# Substitutions in a nanobody against a Pseudogymnoascus kinesin light chain

The target was kinesin light chain from an unclassified Pseudogymnoascus, possibly a single domain of it: MANLAATWSQQGRYNKAEQLELQVLDLQKSVLGEKHPDTILAMANLAATYFVQQRYNEAEKLGVDVLSLYQEVLGDKHPDTISAREILMATYKKLGRYDEAKKLESQS

The starting nanobody, numbered sequentially along the chain: EVQLVESGGGVVQPGGSLRLSCVASRIDVDGFYMAWYRQTPGNQRDWLATILGPETTIYADSVKGRFTVSRDNAKNTVYLQMNSLRPEDTALYYCRDDRNGYWGQGTLVTVSS

Backbone model:
């Protein structure tokens, strides 16, 4: 399920990717729990799908949660945490919220 | 299993250029969230760039304008074109599949007079 959703995002089928990513996220929350790295990855994939669709407010809301969870579970220096922070910074920049992007940069 | 293999590293003078390659197996790099990182001795890996979608790539400020990521779908390869290289760009360079967490083994770039 998660790999198929990632494959559909690769092919530019973002509406289908969103639908599958939501299903994967619900399943992983119930099976693995909200703090499991695979569950957080599913949230990150959905946030990235929103970003590519230019749905920056939706990307931001998930991105904040993704970053917070990765920081807690993996720590600030983990590559997944770094990637999540960079995507959230890019999201803030797309929203014109440059002060918020700068605050994220200083937290690294 | 997914394998990522970087190549193209070497020794280059300041101001020079290099192109790194990352060849992927068992994944299609077109549409995957492929990324480039680098690591200097004694430090953690620094993020450089991520392909987020077919027409969307984001870059670290430290390399924006000097580094460019591109893809060749026929060769299942992602490239990092590095221009205007500086001694501080000396590092081990890695590609990573950011969606699935797979790393390459790295390729060494040395910028030295």
């Amino acid at each position: 399920m998660a790999n198929l959703a990632a494959t559909w995002s690769q092919q530019g089928r973002y509406n289908k990717a969103e639908q599958l990513e939501l299903q994967v996220l619900d399943l992983q929350k119930s099976v693995l729990g909200e703090k499991h790295p695979d569950t957080i990855l599913a949230m990150a994939n959905l946030a990235a799908t929103y970003f590519v669709q230019q749905r920056y407010n939706e990307a931001e809301k998930l991105g904040v949660d993704v970053l917070s969870l990765y920081q807690e579970v993996l720590g600030d220096k983990h590559p997944d945490t770094i990637s999540a922070r960079e995507i959230l910074m890019a999201t803030y920049k797309k929203l014109g919220r440059y002060d918020e992007a700068k605050k994220l940069e200083s937290q690294s | 299993e997914v394998q990522l293999v970087e190549s193209g590293g070497g020794v280059v003078q300041p101001g020079g250029s290099l192109r790194l390659s990352c060849v992927a197996s068992r994944i299609d790099v077109d549409g995957f969230y492929m990324a480039w990182y680098r690591q200097t001795p004694g430090n953690q890996r620094d993020w450089l760039a991520t392909i987020l979608g077919p027409e969307t790539t984001i870059y670290a400020d430290s390399v924006k304008g000097r580094f460019t990521v591109s893809r060749d779908n026929a060769k299942n390869t992602v490239y990092l074109q590095m221009n205007s290289l500086r001694p501080e760009d000396t590092a081990l360079y890695y590609c990573r599949d950011d969606r699935n967490g797979y790393w390459g083994q790295g390729t060494l770039v040395t910028v030295s007079s």

All structures and effects on binding described here came from computational predictions of the complex, not from measurements.

## R96H

R96, in the binder's CDR3, lay against target P79 and formed a salt bridge with target D80. Carrying R96H, the binder was predicted to attach less firmly, and the parent sequence was kept. No reliable binding mode emerged. Histidine is shorter and mostly neutral, so it probably could not replace the ion pair.

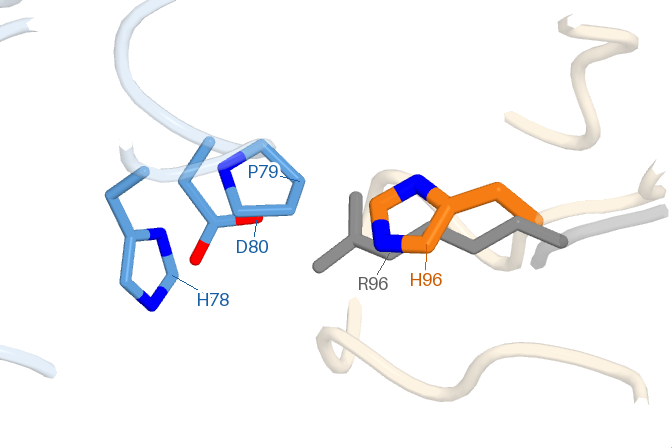
R96H beside target H78, P79 and D80, with the old side chain in gray, the new one in orange and target residues in blue. In every panel, a dashed line is a polar contact in that particular model; the text goes by what most predictions agree on, which may be fewer bonds.

## L52P

Binder L52, in CDR2, rested on a hydrophobic patch formed by target F51 and I87. With L52P present, the modelled hold on the target loosened, and the substitution was dropped. The binder could not be placed with confidence. Proline has less reach than leucine and constrains the backbone, and either could have mattered.

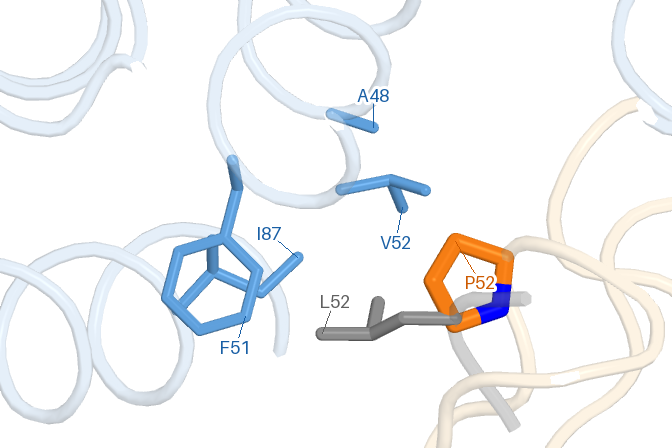
L52P with target A48, F51, V52 and I87.

## D98L

Binder D98, in CDR3, only grazed target L41, D80 and S83. The predicted outcome of D98L was no real change in binding, so the parent sequence stayed.

The binder shifted, and the L98 backbone hydrogen-bonded to target N45. Binder Y37 gained a hydrogen bond to target D80, and binder W47 met target P79 and S83. Binder Q44 and R96 lost their packing on target K77 and P79, respectively, while binder D61 moved away from the like-charged target E105. Gains and losses apparently cancelled.

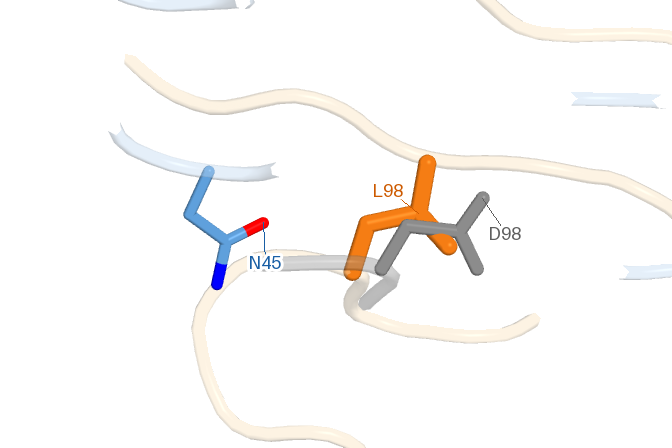
D98L near target N45, with the old binder superposed on the new pose.

## F32R and L52V

Binder F32, in CDR1, touched target Q10, and binder L52 sat on target F51 and I87. When F32R and L52V were made together, predicted binding worsened, and neither was kept. The model gave no dependable orientation. Valine may have been too short for the patch, but its effect could not be separated from that of the new arginine.

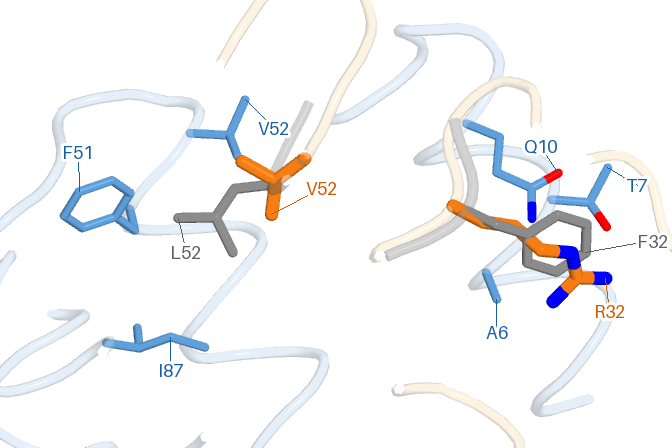
L52V and F32R superposed on the parent's pose, with target A6, T7, Q10, F51, V52 and I87.

## D30E

Binder D30, in CDR1, had no persistent partner on the target. The model suggested that D30E did not appreciably affect recognition, and it was not adopted. The longer side chain did reach target R13 to form a salt bridge. An ion pair at the edge of an interface competes with water, which may explain why it added so little.

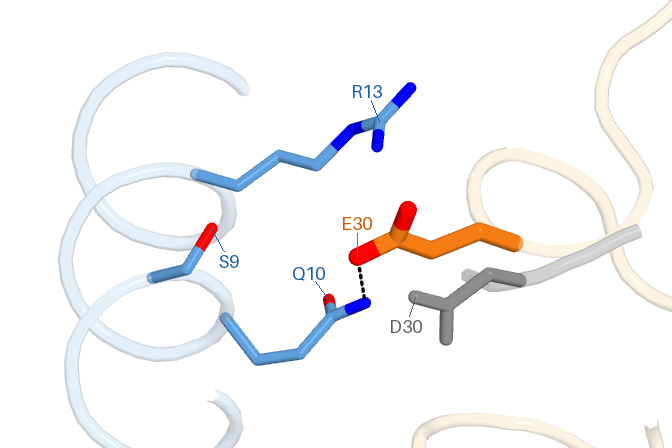
D30E with target S9, Q10 and R13.

## L52R

L52R put a charged side chain where the binder's leucine had contacted target F51 and I87. Computationally, this variant bound unfavorably compared with the parent sequence and was set aside. Its position on the target was uncertain. A guanidinium group is costly to strip of water, and this nonpolar patch probably offered nothing in return.

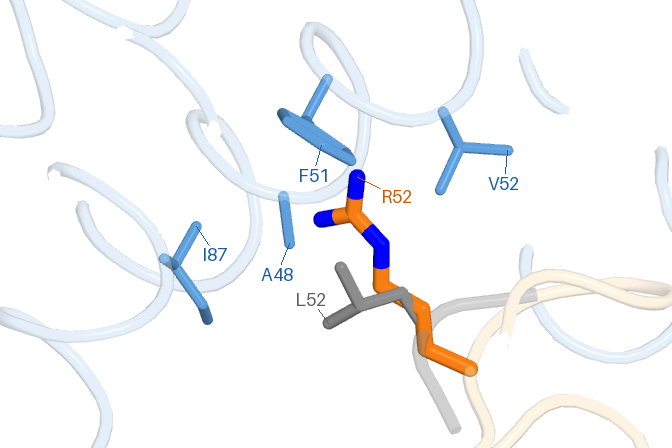
L52R superposed on the parent's pose, with target A48, F51, V52 and I87.

## D30S and G31D

Neither D30 nor G31 in the binder's CDR1 engaged the target consistently. Carrying D30S and G31D, the binder was predicted to attach about as firmly as before, and the parent sequence was retained. The new residues found no stable partners either. Moving the negative charge along the loop seemed to matter little.

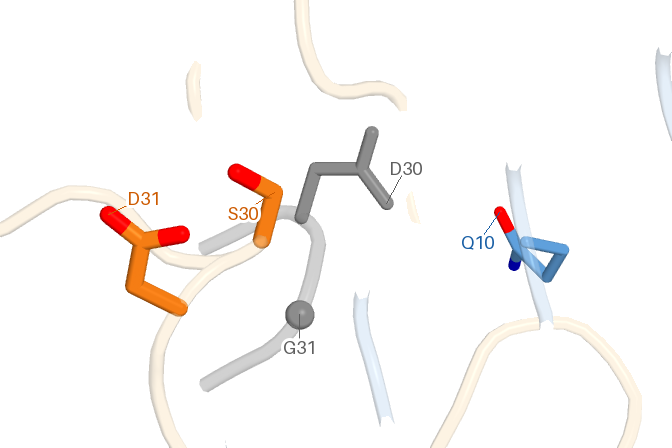
G31D and D30S near target Q10.

## R96L

R96L replaced the binder arginine that had met target P79 and D80 with a purely aliphatic residue. With it present, the predicted hold loosened, so arginine stayed. No convincing complex was obtained. Leucine could in principle pack against proline but cannot pair with a carboxylate, suggesting that nonpolar contact alone was insufficient here.

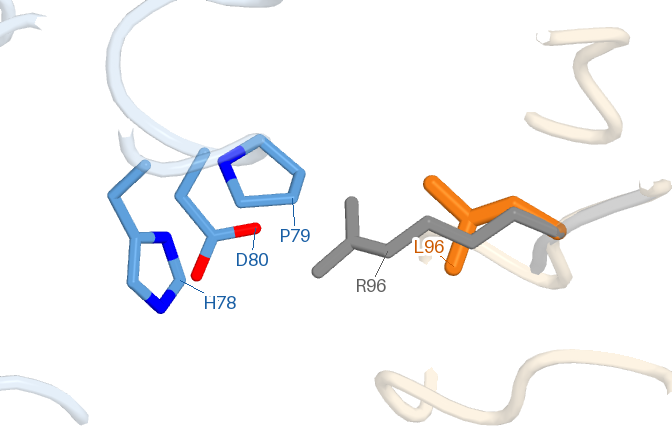
R96L superposed on the parent's pose, with target H78, P79 and D80.

## I58M and R96H

Binder I58, in CDR2, leaned on target I87 and A90, while binder R96 engaged target P79 and D80. The computed outcome of I58M with R96H was a loss of binding, and both were discarded. The contacts could not be read reliably. R96H had already been harmful alone and could account for the result, leaving methionine's effect unknown.

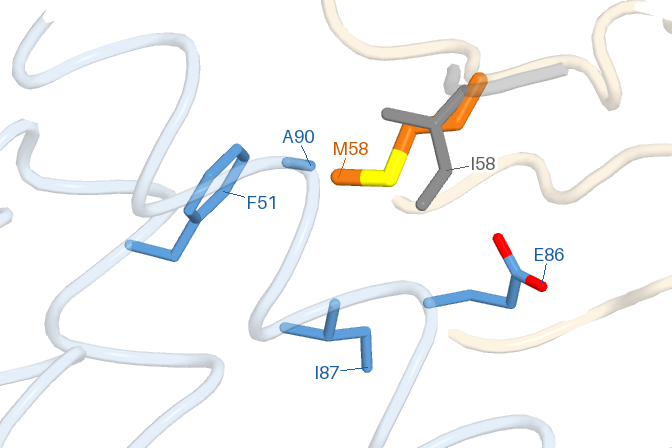
I58M superposed on the parent's pose, with target F51, E86, I87 and A90.

## R96W

R96W introduced a large aromatic ring where the binder's arginine had touched target P79 and paired with D80. Predicted binding worsened, and the parent sequence stood. The variant had no well-defined placement. Tryptophan often stacks well on proline, but that presumably could not make up for the missing charge, and the ring may also have fitted poorly.

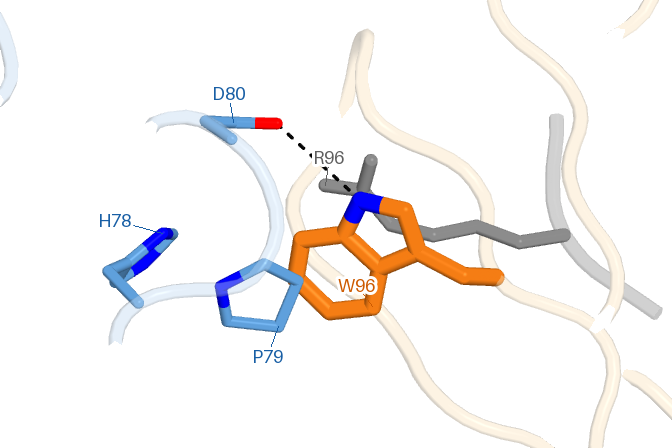
R96W with target H78, P79 and D80.

## G53D

Binder G53, in CDR2, made only glancing contact with target Y14 and V52. The model suggested that G53D left recognition essentially unchanged, and it was not carried forward.

D53 packed against both residues and hydrogen-bonded to Y14, and binder Y33 gained a hydrogen bond to the backbone of target A44. However, the neighboring binder L52 lost contact with target I87. The new polar interactions may have been offset by that lost packing.

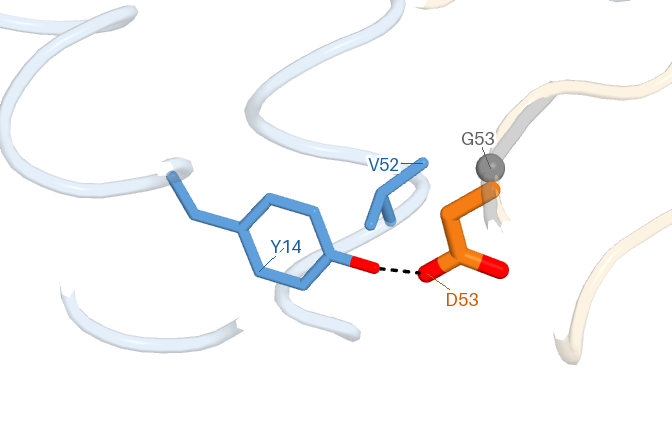
G53D with target Y14 and V52.

## I58L

I58L moved the branch point of the binder side chain that lay on target I87 and A90. Computationally, this variant bound favorably compared with the parent sequence and took its place. L58 still touched A90 but no longer I87, so the contacts did not explain the gain. Leucine's shape may simply have sat more comfortably against the helix.

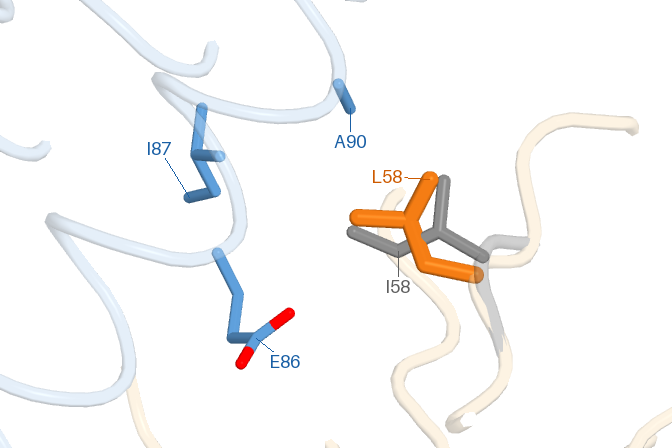
I58L with target E86, I87 and A90.

## Y33F

In the new parent sequence, binder Y33 in CDR1 packed against target N45 and A48 and hydrogen-bonded to T49 and the N45 backbone. Carrying Y33F, the binder was expected to attach with about equal firmness, and the parent sequence was unchanged.

F33 kept only the A48 contact, while binder L58 picked up target E86. The hydroxyl's bonds apparently gave little net benefit, perhaps because they merely replaced bonds to water.

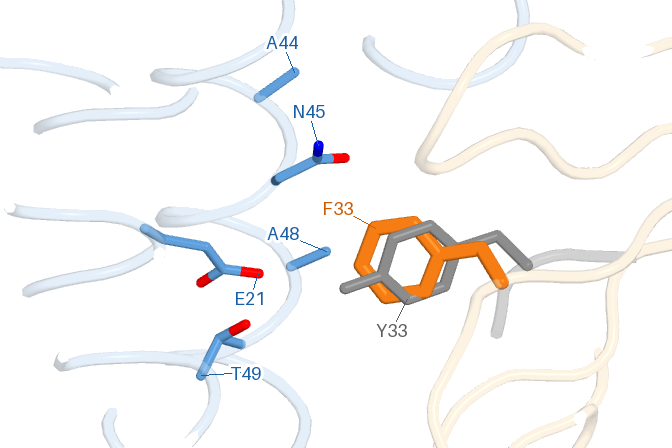
Y33F with target E21, A44, N45, A48 and T49.

## F32Y and Y33F

Binder F32 had no lasting target contact in this parent sequence, whereas binder Y33 met target N45, A48 and T49. With F32Y and Y33F present, the modelled hold stayed much the same, and the pair was not kept. Y32 found no regular partner, and F33 again rested on A48. The hydroxyl added at position 32 seemed to go unused.

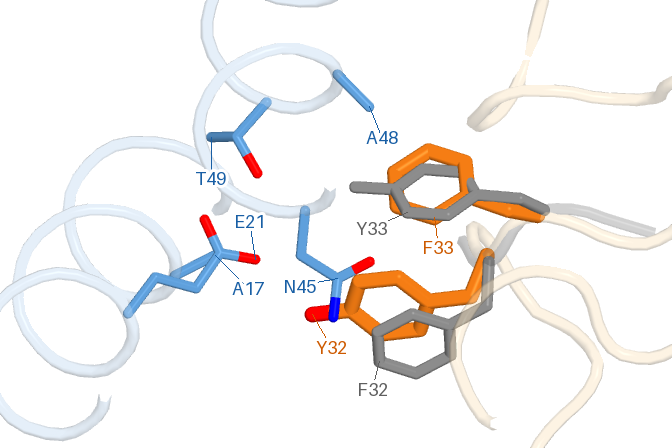
Y33F and F32Y with target A17, E21, N45, A48 and T49.

## G31Y and Y33F

Binder G31 lacked a consistent contact, while binder Y33 engaged target N45, A48 and T49. The predicted outcome of G31Y with Y33F was a gain in binding, and both entered the parent sequence.

F33 now reached target I87 as well as A48, although Y31 itself made no sustained contact. Since Y33F alone had been neutral, G31Y appeared to be needed, either independently or in cooperation with it. Replacing a flexible glycine may have restricted CDR1 and helped position the phenyl ring.

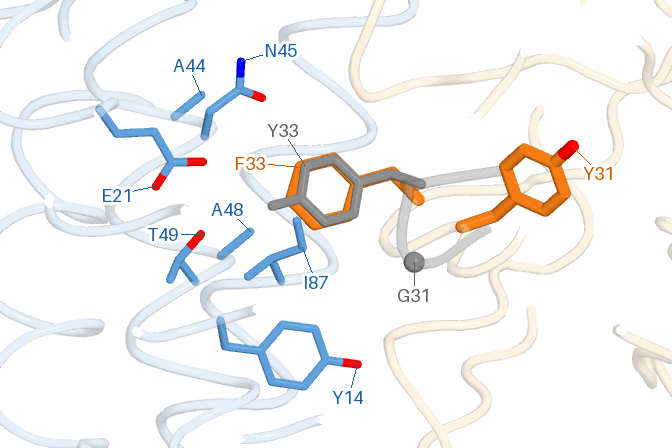
Y33F and G31Y with target Y14, E21, A44, N45, A48, T49 and I87.

## R96V

Binder R96 still lay on target P79 and paired with target D80. With R96V, predicted binding worsened greatly, and the substitution was rejected. No trustworthy arrangement of the complex was found. Valine is short and uncharged, so loss of the salt bridge was again the likely cause, as with histidine, leucine and tryptophan.

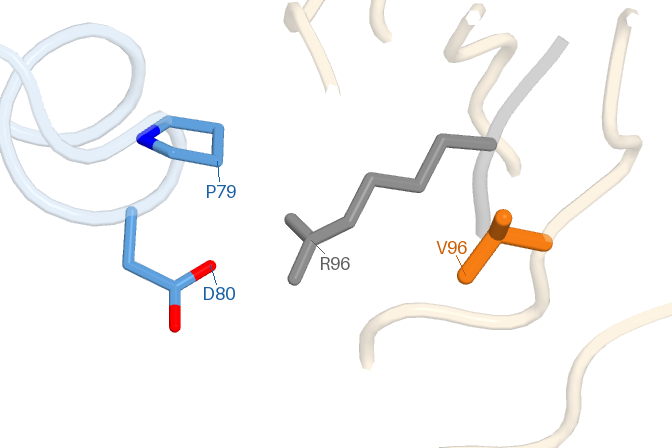
R96V with target P79 and D80.

## L52W

L52W enlarged the binder residue resting on target F51 and I87. The model suggested that it severely hindered recognition, and leucine was retained.

W52 kept those contacts and extended to target E86 and A90. Binder F33 gained target V52 and binder D98 gained target S83, but binder P54 came away from target Y14. These contacts did not readily explain so large a loss. The bulky indole may have pushed CDR2 out of its preferred fit.

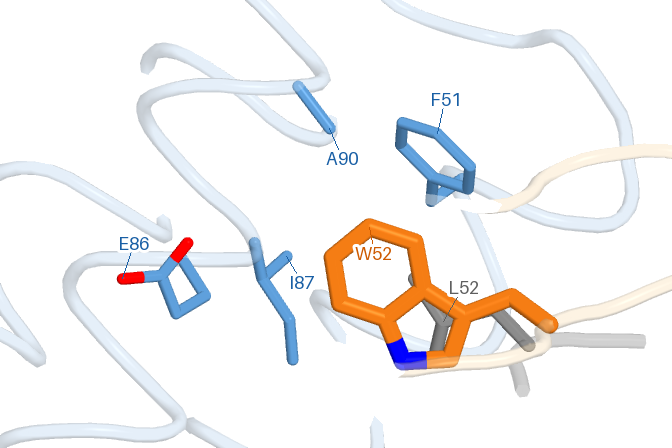
L52W with target F51, E86, I87 and A90.

## D98N

D98N exchanged a carboxylate for an amide at a binder position that only brushed target D80 and S83. Computationally, this variant bound far more favorably than the parent sequence and replaced it.

The binder shifted, bringing its N98 and F33 against target S83, while its W47 and T50 hydrogen-bonded to target E86. Binder Q44, P54 and L58 gave up their contacts with target K77, Y14 and A90, respectively. Removing a negative charge near target D80 plausibly relieved repulsion. Yet D98L had also removed that charge without benefit, albeit in an earlier parent sequence, so asparagine's polarity and shape, or the intervening substitutions, probably mattered too.

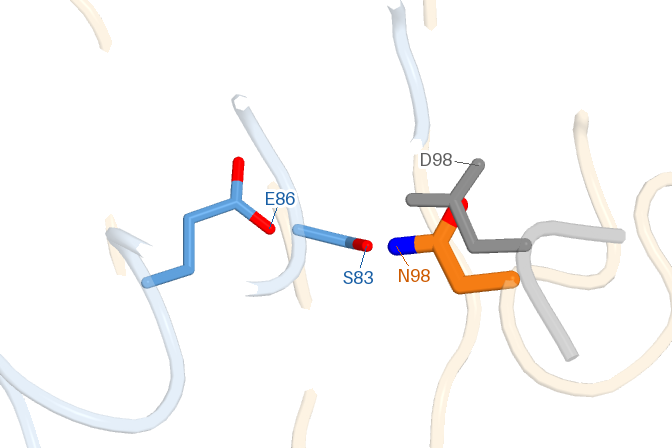
D98N with target S83 and E86.

## G31Y, Y33F, I58L and D98N together

The best design carried these four substitutions, had a confidently modelled interface and was predicted to bind far better than the starting nanobody.

Its sequence was: EVQLVESGGGVVQPGGSLRLSCVASRIDVDYFFMAWYRQTPGNQRDWLATILGPETTLYADSVKGRFTVSRDNAKNTVYLQMNSLRPEDTALYYCRDNRNGYWGQGTLVTVSS

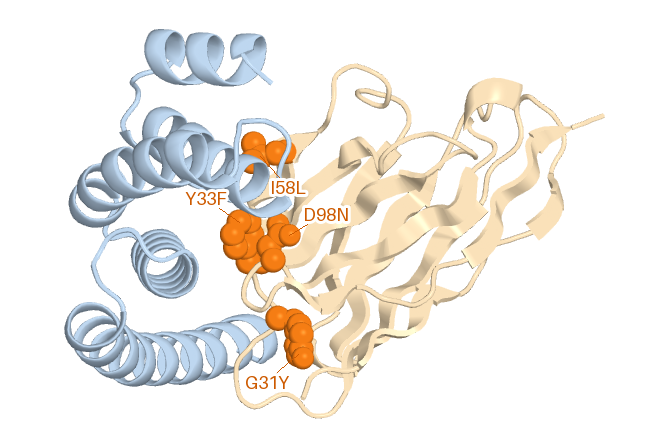
The whole final complex, with the target in pale blue, the binder in pale orange and the side chains that differ from the start as orange spheres.

## What the predictions favored against this target

In the binder's CDR3, the predictions favored arginine at 96, lying on target P79 and pairing with D80, and a small, neutral, polar asparagine at 98 against target S83. Binder R99 also paired with target E21 and hydrogen-bonded to N45 and T49 in the best design, though it was never varied.

On the target's nonpolar helical surface, they favored well-fitted hydrophobic side chains: leucine at binder position 52 against target F51 and V52, and leucine at 58 against target E86 and M89. In CDR1, binder F32 covered target Y14, A48 and V52, while binder F33 covered target A48, S83 and I87. Phenylalanine at 33 came with a gain only alongside tyrosine at 31. Binder W47 and T50, both untested, supplied hydrogen bonds to target E86.

The predictions argued against replacing binder R96 with neutral residues, or binder L52 with proline, a positive charge or a bulky ring. They also gave little reason to pursue isolated polar contacts from binder positions 30 and 53, where a new salt bridge or hydrogen bond left predicted binding about the same.